Nanobody swaps against a DUF2505 protein

The target is a DUF2505 domain-containing protein from Myxococcota, possibly a single domain of it. The site combines a helical patch with neighbouring strands and loops, offering both nonpolar and acidic side chains. All structures and binding effects here, however plausible, are computed rather than measured.

Target: MLEFTLRHTIDCNPARFWELFLDADWTQALFDDGLNFRCEVGPVEEVAGGVRRREMRVVPKVDLPGPVAKLFGDKLGYTERARLDTAKEVWSYELTLNMLADKIRLGGEMTLEPRGDERVTRVSKMWVEAKIFGIGGLVEKAAEKNMRDGWDKSAVWMNRWLAEHPAS

Starting nanobody: QVQLVETGGGLVQPGGSLRLSCTASGFTLSNYGNTWYRQAPGKQRELVAVIGLLTGEINYTDSVRGRFTISRDNTKNMVYLQMNSLKPEDTAVYYCNVNNSDSWGQGTQVTVSS

Folding the sequences together gives this model.
Amino acid sequence: MLEFTLRHTIDCNPARFWELFLDADWTQALFDDGLNFRCEVGPVEEVAGGVRRREMRVVPKVDLPGPVAKLFGDKLGYTERARLDTAKEVWSYELTLNMLADKIRLGGEMTLEPRGDERVTRVSKMWVEAKIFGIGGLVEKAAEKNMRDGWDKSAVWMNRWLAEHPAS
Amino acid sequence: QVQLVETGGGLVQPGGSLRLSCTASGFTLSNYGNTWYRQAPGKQRELVAVIGLLTGEINYTDSVRGRFTISRDNTKNMVYLQMNSLKPEDTAVYYCNVNNSDSWGQGTQVTVSS
């Protein structure tokens, strides 16, 4: 299992972050324009116990080393199942790949830390486990690289969007 | 600088009371969920009480429910933990936190001993 943490400055307060992050149209724009991934964003559903859930289907653009690329071909996709615990304010998710799902598991948690009152630090704690004989570690490293790239791009897009849509 | 400072700990006999305070600098506490955690020696840090931002819901771990009260004073940018009917198992370093952050203060020691 490989675990890693990313930290990004996002140029909004926490209430605005959650308002935008839970908005389906905003999420669609992030994936379309920020990540250049094809996706279907499901609705945010409120469930008992102060939990909100969302599912998405995603066809990502990935950069994989040769041995890892041969495992997946050009048809990699995933379903993201995520939830927000509104009491703890922890967003957690797991990605289910459309192939090798019994051998590759990945997911994470996201929280917001204070950075003054006009910005937050987005803290993304992620994990990947690949139970593939011989190359599991290479698969895990490739997943880490692609997850870092996606989250980095998401922060750039979010801050650009916020600069172009200042709060009134 | 963003900072949380815990105060109000001390030595108290079983059945006694303490009020812990958490002062925030560099940000507004009420913009975040607020939590108290505790850590006994050799144990994992555990959640004690929470005020959720999105719902405003207050929750406690079962071992303190009915004895501890979390509250917030927004005019002072402070969160409190009122601890009544203290027991030896409440002995720990107590920390306040926002949104389950990895950034921790020094904490305040609570010792319940006869």
């Amino acid at each position: 299992m490989l675990e890693f943490t990313l930290r990004h400055t996002i140029d909004c307060n926490p209430a605005r972050f959650w308002e935008l992050f839970l908005d389906a149209d905003w999420t669609q724009a992030l994936f379309d324009d920020g990540l250049n991934f094809r996706c279907e964003v499901g609705p945010v559903e409120e469930v008992a116990g102060g939990v909100r859930r969302r599912e998405m289907r995603v066809v990502p653009k990935v950069d994989l080393p040769g041995p890892v690329a041969k495992l997946f071909g050009d048809k990699l996709g995933y379903t993201e199942r995520a939830r927000l615990d509104t009491a703890k304010e922890v967003w957690s998710y797991e990605l289910t790949l459309n192939m090798l799902a019994d051998k590759i598991r990945l997911g994470g948690e996201m929280t917001l830390e204070p950075r003054g009152d006009e910005r937050v630090t987005r803290v993304s704690k992620m994990w990947v486990e690949a139970k593939i004989f011989g190359i599991g570690g290479l698969v895990e490293k490739a997943a880490e690289k692609n997850m870092r790239d996606g989250w980095d791009k998401s922060a750039v897009w979010m801050n650009r969007w916020l600069a172009e849509h200042p709060a009134s | 600088q963003v900072q949380l400072v815990e105060t109000g700990g001390g030595l108290v006999q079983p059945g006694g009371s303490l009020r812990l305070s958490c002062t925030a600098s560099g940000f507004t506490l009420s913009n975040y969920g607020n939590t108290w955690y505790r850590q006994a020696p050799g144990k994992q840090r555990e959640l004690v009480a929470v005020i959720g931002l999105l719902t405003g819901e207050i929750n406690y771990t079962d071992s303190v429910r009915g004895r501890f009260t979390i509250s917030r004073d927004n005019t002072k940018n402070m969160v409190y933990l009122q601890m009544n009917s203290l027991k030896p198992e409440d002995t720990a370093v107590y920390y306040c936190n926002v949104n389950n952050s990895d950034s921790w203060g020094q904490g305040t020691q609570v010792t319940v001993s006869s």

Numbering is sequential along each chain, with no antibody scheme. Swaps are always in the binder, and each variant is made from the reference, the best design so far.

1. This variant swaps G to S at position 26, Y to W at 32 and L to T at 54. G26 grazes the target's G116, Y32 rests on its P14, E113, P114 and V120, and L54 meets its L84, T86 and E89. Is the change neutral for binding? No, it is predicted to be detrimental, and no reliable pose emerges. A bulkier ring at 32 or less nonpolar surface at 54 could be responsible.

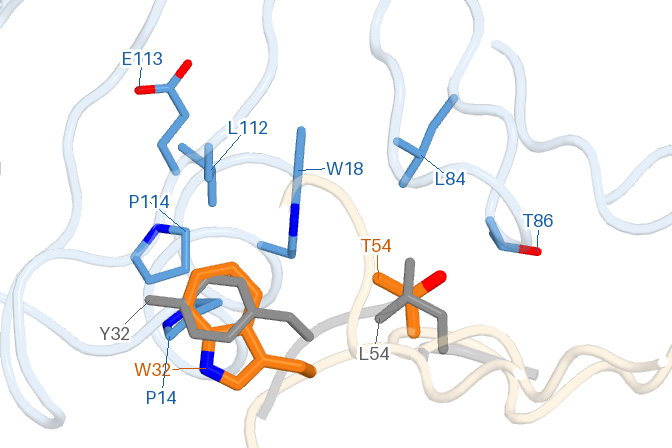
Positions 32 (Y to W) and 54 (L to T) near target P14, P114 and T86, with old side chains gray, new ones orange and target residues blue. These views use one predicted model apiece and draw its polar contacts as dashes; the text goes by what most predictions agree on, which may be fewer bonds.

2. The swap is L to I at position 53, in CDR2, where leucine lies against the target's E89 and hydrogen-bonds to it through the backbone. Does this variant bind more tightly than the reference? No, about as tightly, by prediction. The hydrogen bond goes but the packing stays, suggesting that a similar nonpolar side chain suffices.

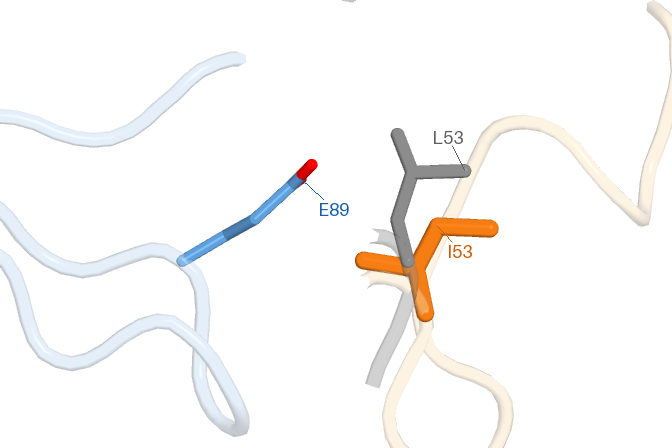
L to I at position 53, beside target E89.

3. Here F goes to H at position 27, Y to N at 32 and S to A at 103. Both rings lean on the target's P114, while S103 brushes its E113. If built, would this beat the reference? Probably not; it is predicted to fall short, with no dependable placement. Aromatic rings pack well against proline, and more polar replacements may give that up.

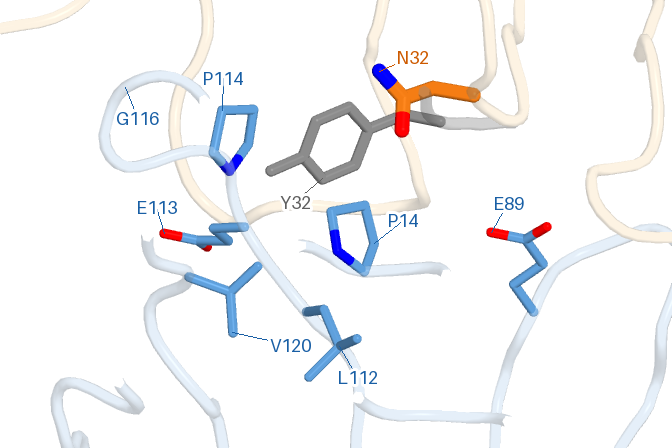
Y to N at position 32, overlaid on the earlier pose near target P14 and P114.

4. Take G to T at position 26, T to K at 28 and N to W at 31, all in CDR1. The old residues respectively skim the target's G116, hydrogen-bond to its D117 and touch its P14. Does binding go down? Yes, predicted binding drops, and the pose is uncertain. Lysine might complement D117 in charge, but it may be too long, or tryptophan too bulky.

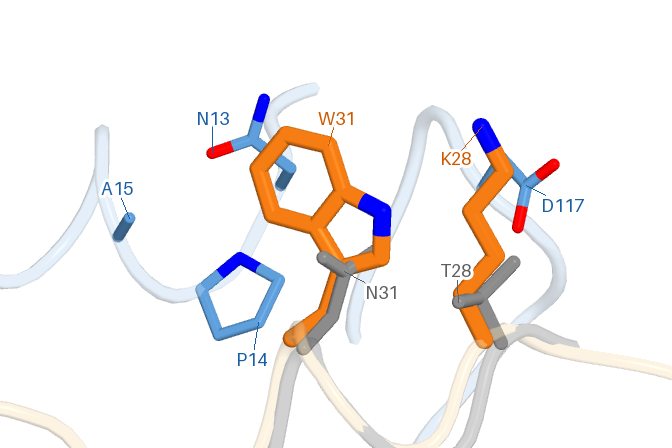
Positions 28 (T to K) and 31 (N to W), near target D117 and P14.

5. The swaps are N to I at position 31, L to E at 53 and S to R at 101. The originals contact the target's P14, E89 and E113 respectively, the last two with hydrogen bonds. True or false: these weaken the binder? True, it is predicted to weaken, and finds no convincing pose. Repulsion between the new glutamate and target E89 is one plausible cause.

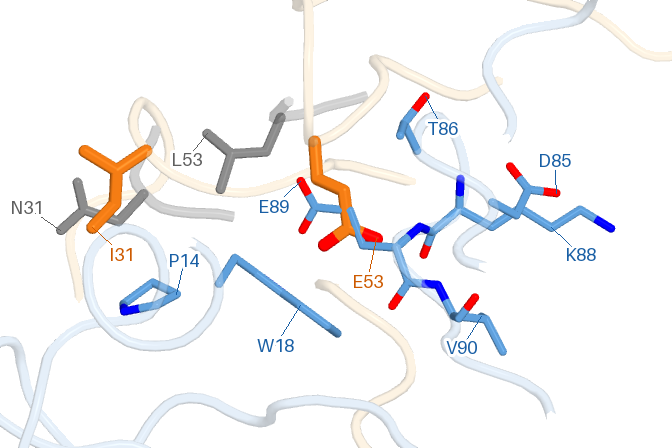
Positions 31 (N to I) and 53 (L to E), overlaid on the earlier pose near target P14 and E89.

6. This variant has Y to F at position 32, G to W at 33 and S to T at 101. Y32 covers the target's P14 and P114, G33's backbone hydrogen-bonds to its E89, and S101 bonds to its E113. Is this neutral? No, it is modelled as detrimental, without a trustworthy pose. Tryptophan may not fit where glycine sat, though the milder swaps could also matter.

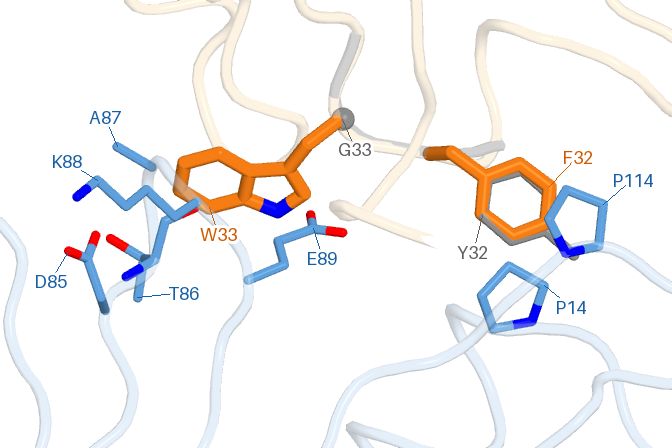
Positions 32 (Y to F) and 33 (G to W), overlaid on the earlier pose near target P114 and E89.

7. Consider F to P at position 27, V to Q at 50 and N to Y at 59. F27 lies on the target's P114, and the other two hardly reach its A87. Does the variant bind more tightly? No, less tightly in the prediction, with its placement unresolved. Proline removes an aromatic contact and may distort CDR1.

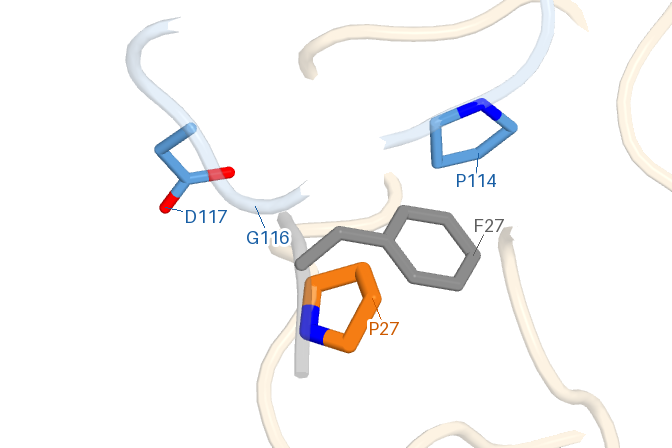
F to P at position 27, overlaid on the earlier pose near target P114.

8. Now N goes to S at position 31, Y to I at 32 and G to Y at 52. N31 and Y32 share the target's P14, while G52 sits lightly against its T86, A87 and E89. Would this beat the reference if made? Probably not; it is expected to fall short, and no clear pose appears. Losing the ring at 32 or crowding position 52 might explain it.

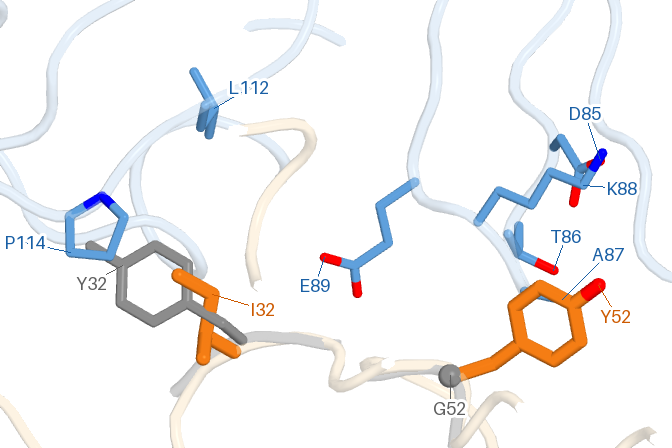
Positions 32 (Y to I) and 52 (G to Y), overlaid on the earlier pose near target P114 and T86.

9. The swap is L to M at position 53, where leucine has packing and a backbone hydrogen bond with the target's E89. Does binding go down? No, predicted binding goes up, and this becomes the reference. Methionine keeps both contacts and also reaches target P14, probably because it is longer and more flexible. Binder Y32 gains target L112, while binder N99 loses E89.

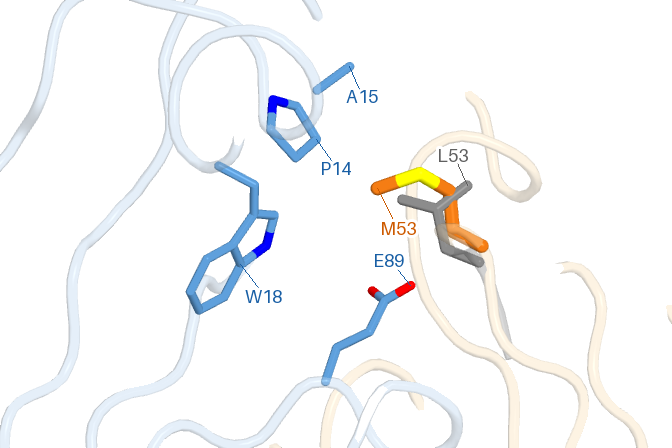
L to M at position 53, among target P14, A15, W18 and E89.

10. This variant swaps G to N at position 52, M to L at 53 and N to P at 99. G52 grazes the target's T86, A87 and E89, M53 touches its P14 and E89, and N99 hydrogen-bonds to its L112 backbone. True or false: binding weakens? False, it is predicted to become far stronger, and all three swaps carry forward. The pose shifts: N52 hydrogen-bonds to target T86, L53 spans P14, A15 and E89, and P99 packs against E89. Binder N31 and Y32 gain hydrogen bonds to the backbones of target A15 and G116. Since leucine merely restores the starting residue, the gain likely comes from N52, P99 or both.

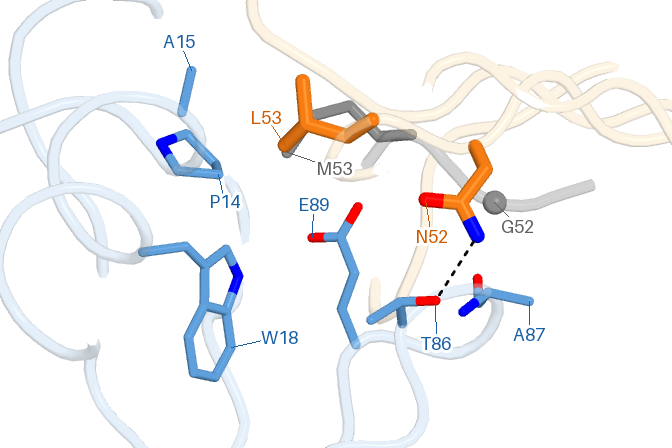
Positions 52 (G to N) and 53 (M to L), near target T86, P14, A15 and E89.

11. Take T to S at position 28, G to A at 33 and S to W at 101. T28 hydrogen-bonds to the target's D117, G33 just brushes its E89, and S101 rests on its P114. Is the change neutral? No, it is predicted to be detrimental. All these contacts survive, and binder N52 adds a bond to the target's T86 backbone, so the contacts leave the loss unexplained.

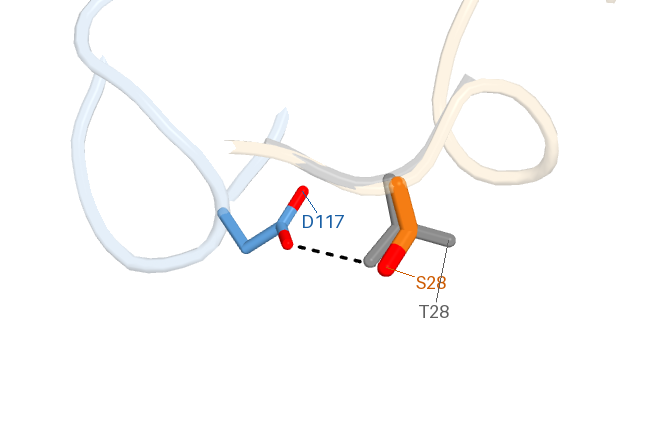
T to S at position 28, beside target D117.

12. Here L goes to F at position 29, L to I at 54 and N to G at 100. L29 has no lasting target contact, L54 touches the target's W18, R52, T86 and E89, and N100 meets its T111 and hydrogen-bonds to its K88 and E89 backbones. Does this bind more tightly? Yes, by prediction, making it the reference. I54 now lies on target W18, L84 and T86, G100 makes only glancing contact, and F29 stays clear. Binder Y32 and V50 gain packing on target G116 and A87. A better nonpolar fit or a freer CDR3 may outweigh the lost bonds, but no swap can be credited alone.

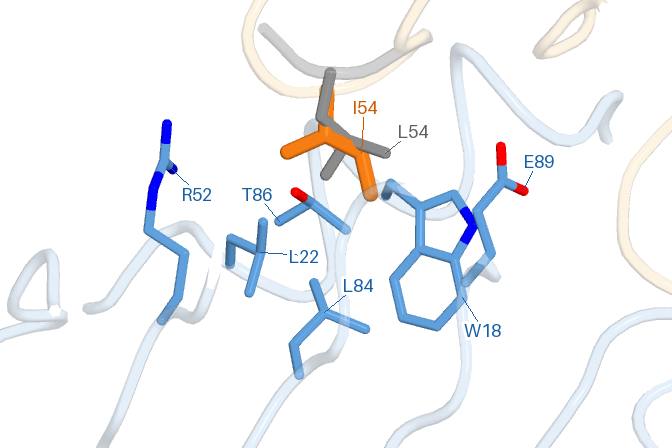
L to I at position 54, among target W18, R52, L84 and T86.

13. The swap is Y to L at position 32. Tyrosine packs against the target's P14, P114 and G116 and hydrogen-bonds to the G116 backbone. If built, would this beat the reference? Probably not; it is predicted to fall far short, with no credible pose. This lone swap suggests that tyrosine's flat ring and hydroxyl suit the spot, consistent with the losses in every other variant that replaces it.

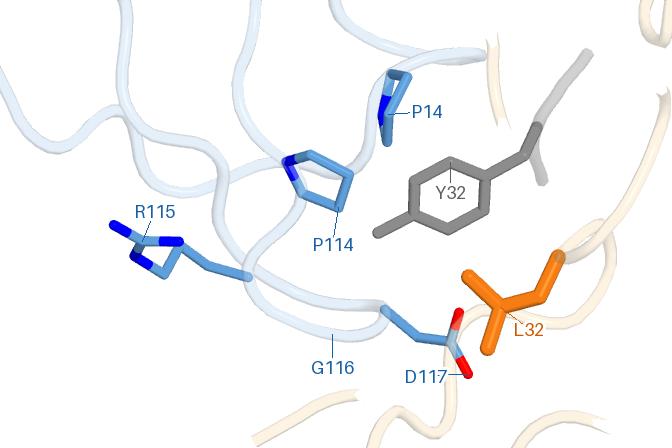
Y to L at position 32, overlaid on the earlier pose near target P14, P114 and G116.

14. The swaps are G to S at position 26, N to H at 31 and G to Q at 100. G26 skims the target's G116 and D117, N31 touches its N13 and hydrogen-bonds to its A15 and D117, and G100 grazes its L112 to P114. Does binding go down? Yes, predicted binding drops sharply. H31 keeps its contacts and adds a bond to target N13, and the other two remain peripheral. However, binder F27 and Y32 lose packing on target G116, and V50 on A87, perhaps because replacing the glycines reshapes the loops.

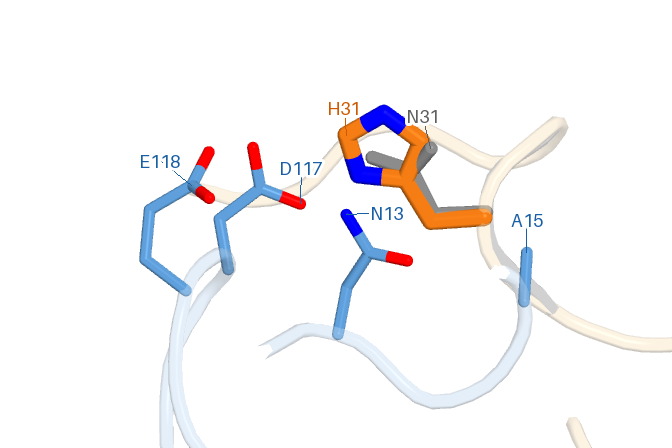
N to H at position 31, near target N13, A15 and D117.

15. This variant has F to V at position 27, G to A at 100 and S to F at 101. F27 lies on the target's G116, G100 brushes its L112 to P114, and S101 touches its P114. True or false: the binder weakens? True, it is predicted to become much weaker. F101 keeps target P114 and A100 grazes it, but V27 only skims D117. Despite new hydrogen bonds elsewhere, packing on target G116 and A87 disappears again, which may account for the loss.

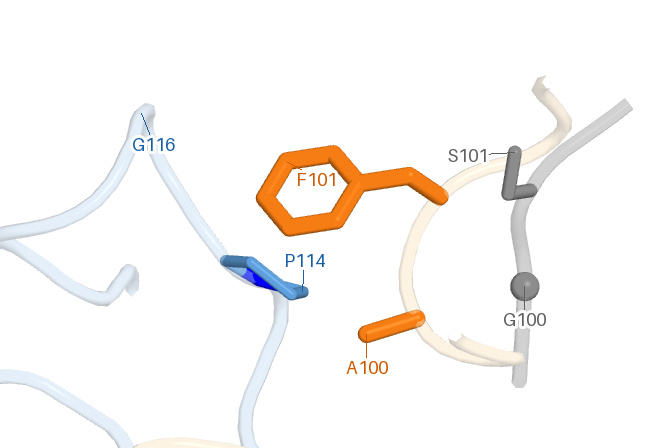
Positions 100 (G to A) and 101 (S to F) near target P114 and G116, with the old binder overlaid on the new pose.

The best design is variant 12, with a confidently modelled interface and far better predicted binding than the start. It carries F29, N52, I54, P99 and G100.

Final nanobody: QVQLVETGGGLVQPGGSLRLSCTASGFTFSNYGNTWYRQAPGKQRELVAVINLITGEINYTDSVRGRFTISRDNTKNMVYLQMNSLKPEDTAVYYCNVPGSDSWGQGTQVTVSS

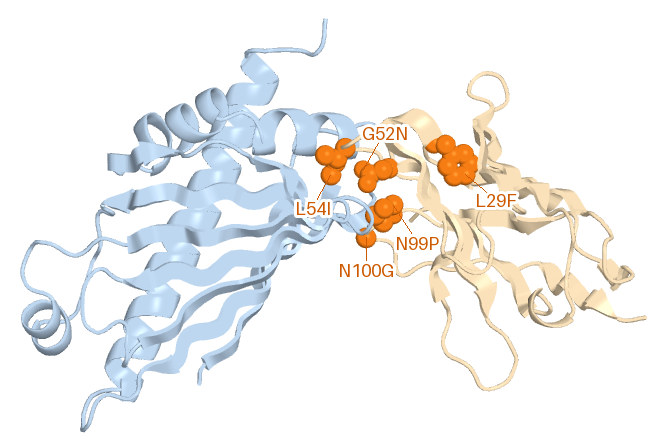
The final complex, target pale blue and binder pale orange, with side chains that differ from the start as orange spheres.

What does this target want from a binder? The predictions favor tyrosine at binder position 32, lying across the target's P14, P114 and G116, with phenylalanine at 27 beside it. Small polar residues at 28 and 31 hydrogen-bond to target D117. In CDR2, they favor asparagine at 52 for target T86 and nonpolar side chains at 53 and 54 for the surface around P14, A15, W18 and L84. In CDR3, they favor proline at 99, against target E89, followed by glycine and serine. Most of these preferences rest on combined swaps.

Above all, the predictions argue against replacing the binder's Y32. More tentatively, they discourage an acid near target E89, larger residues at binder positions 26, 33, 100 and 101, and extra hydrogen bonds that come at the expense of packing on target G116 and A87.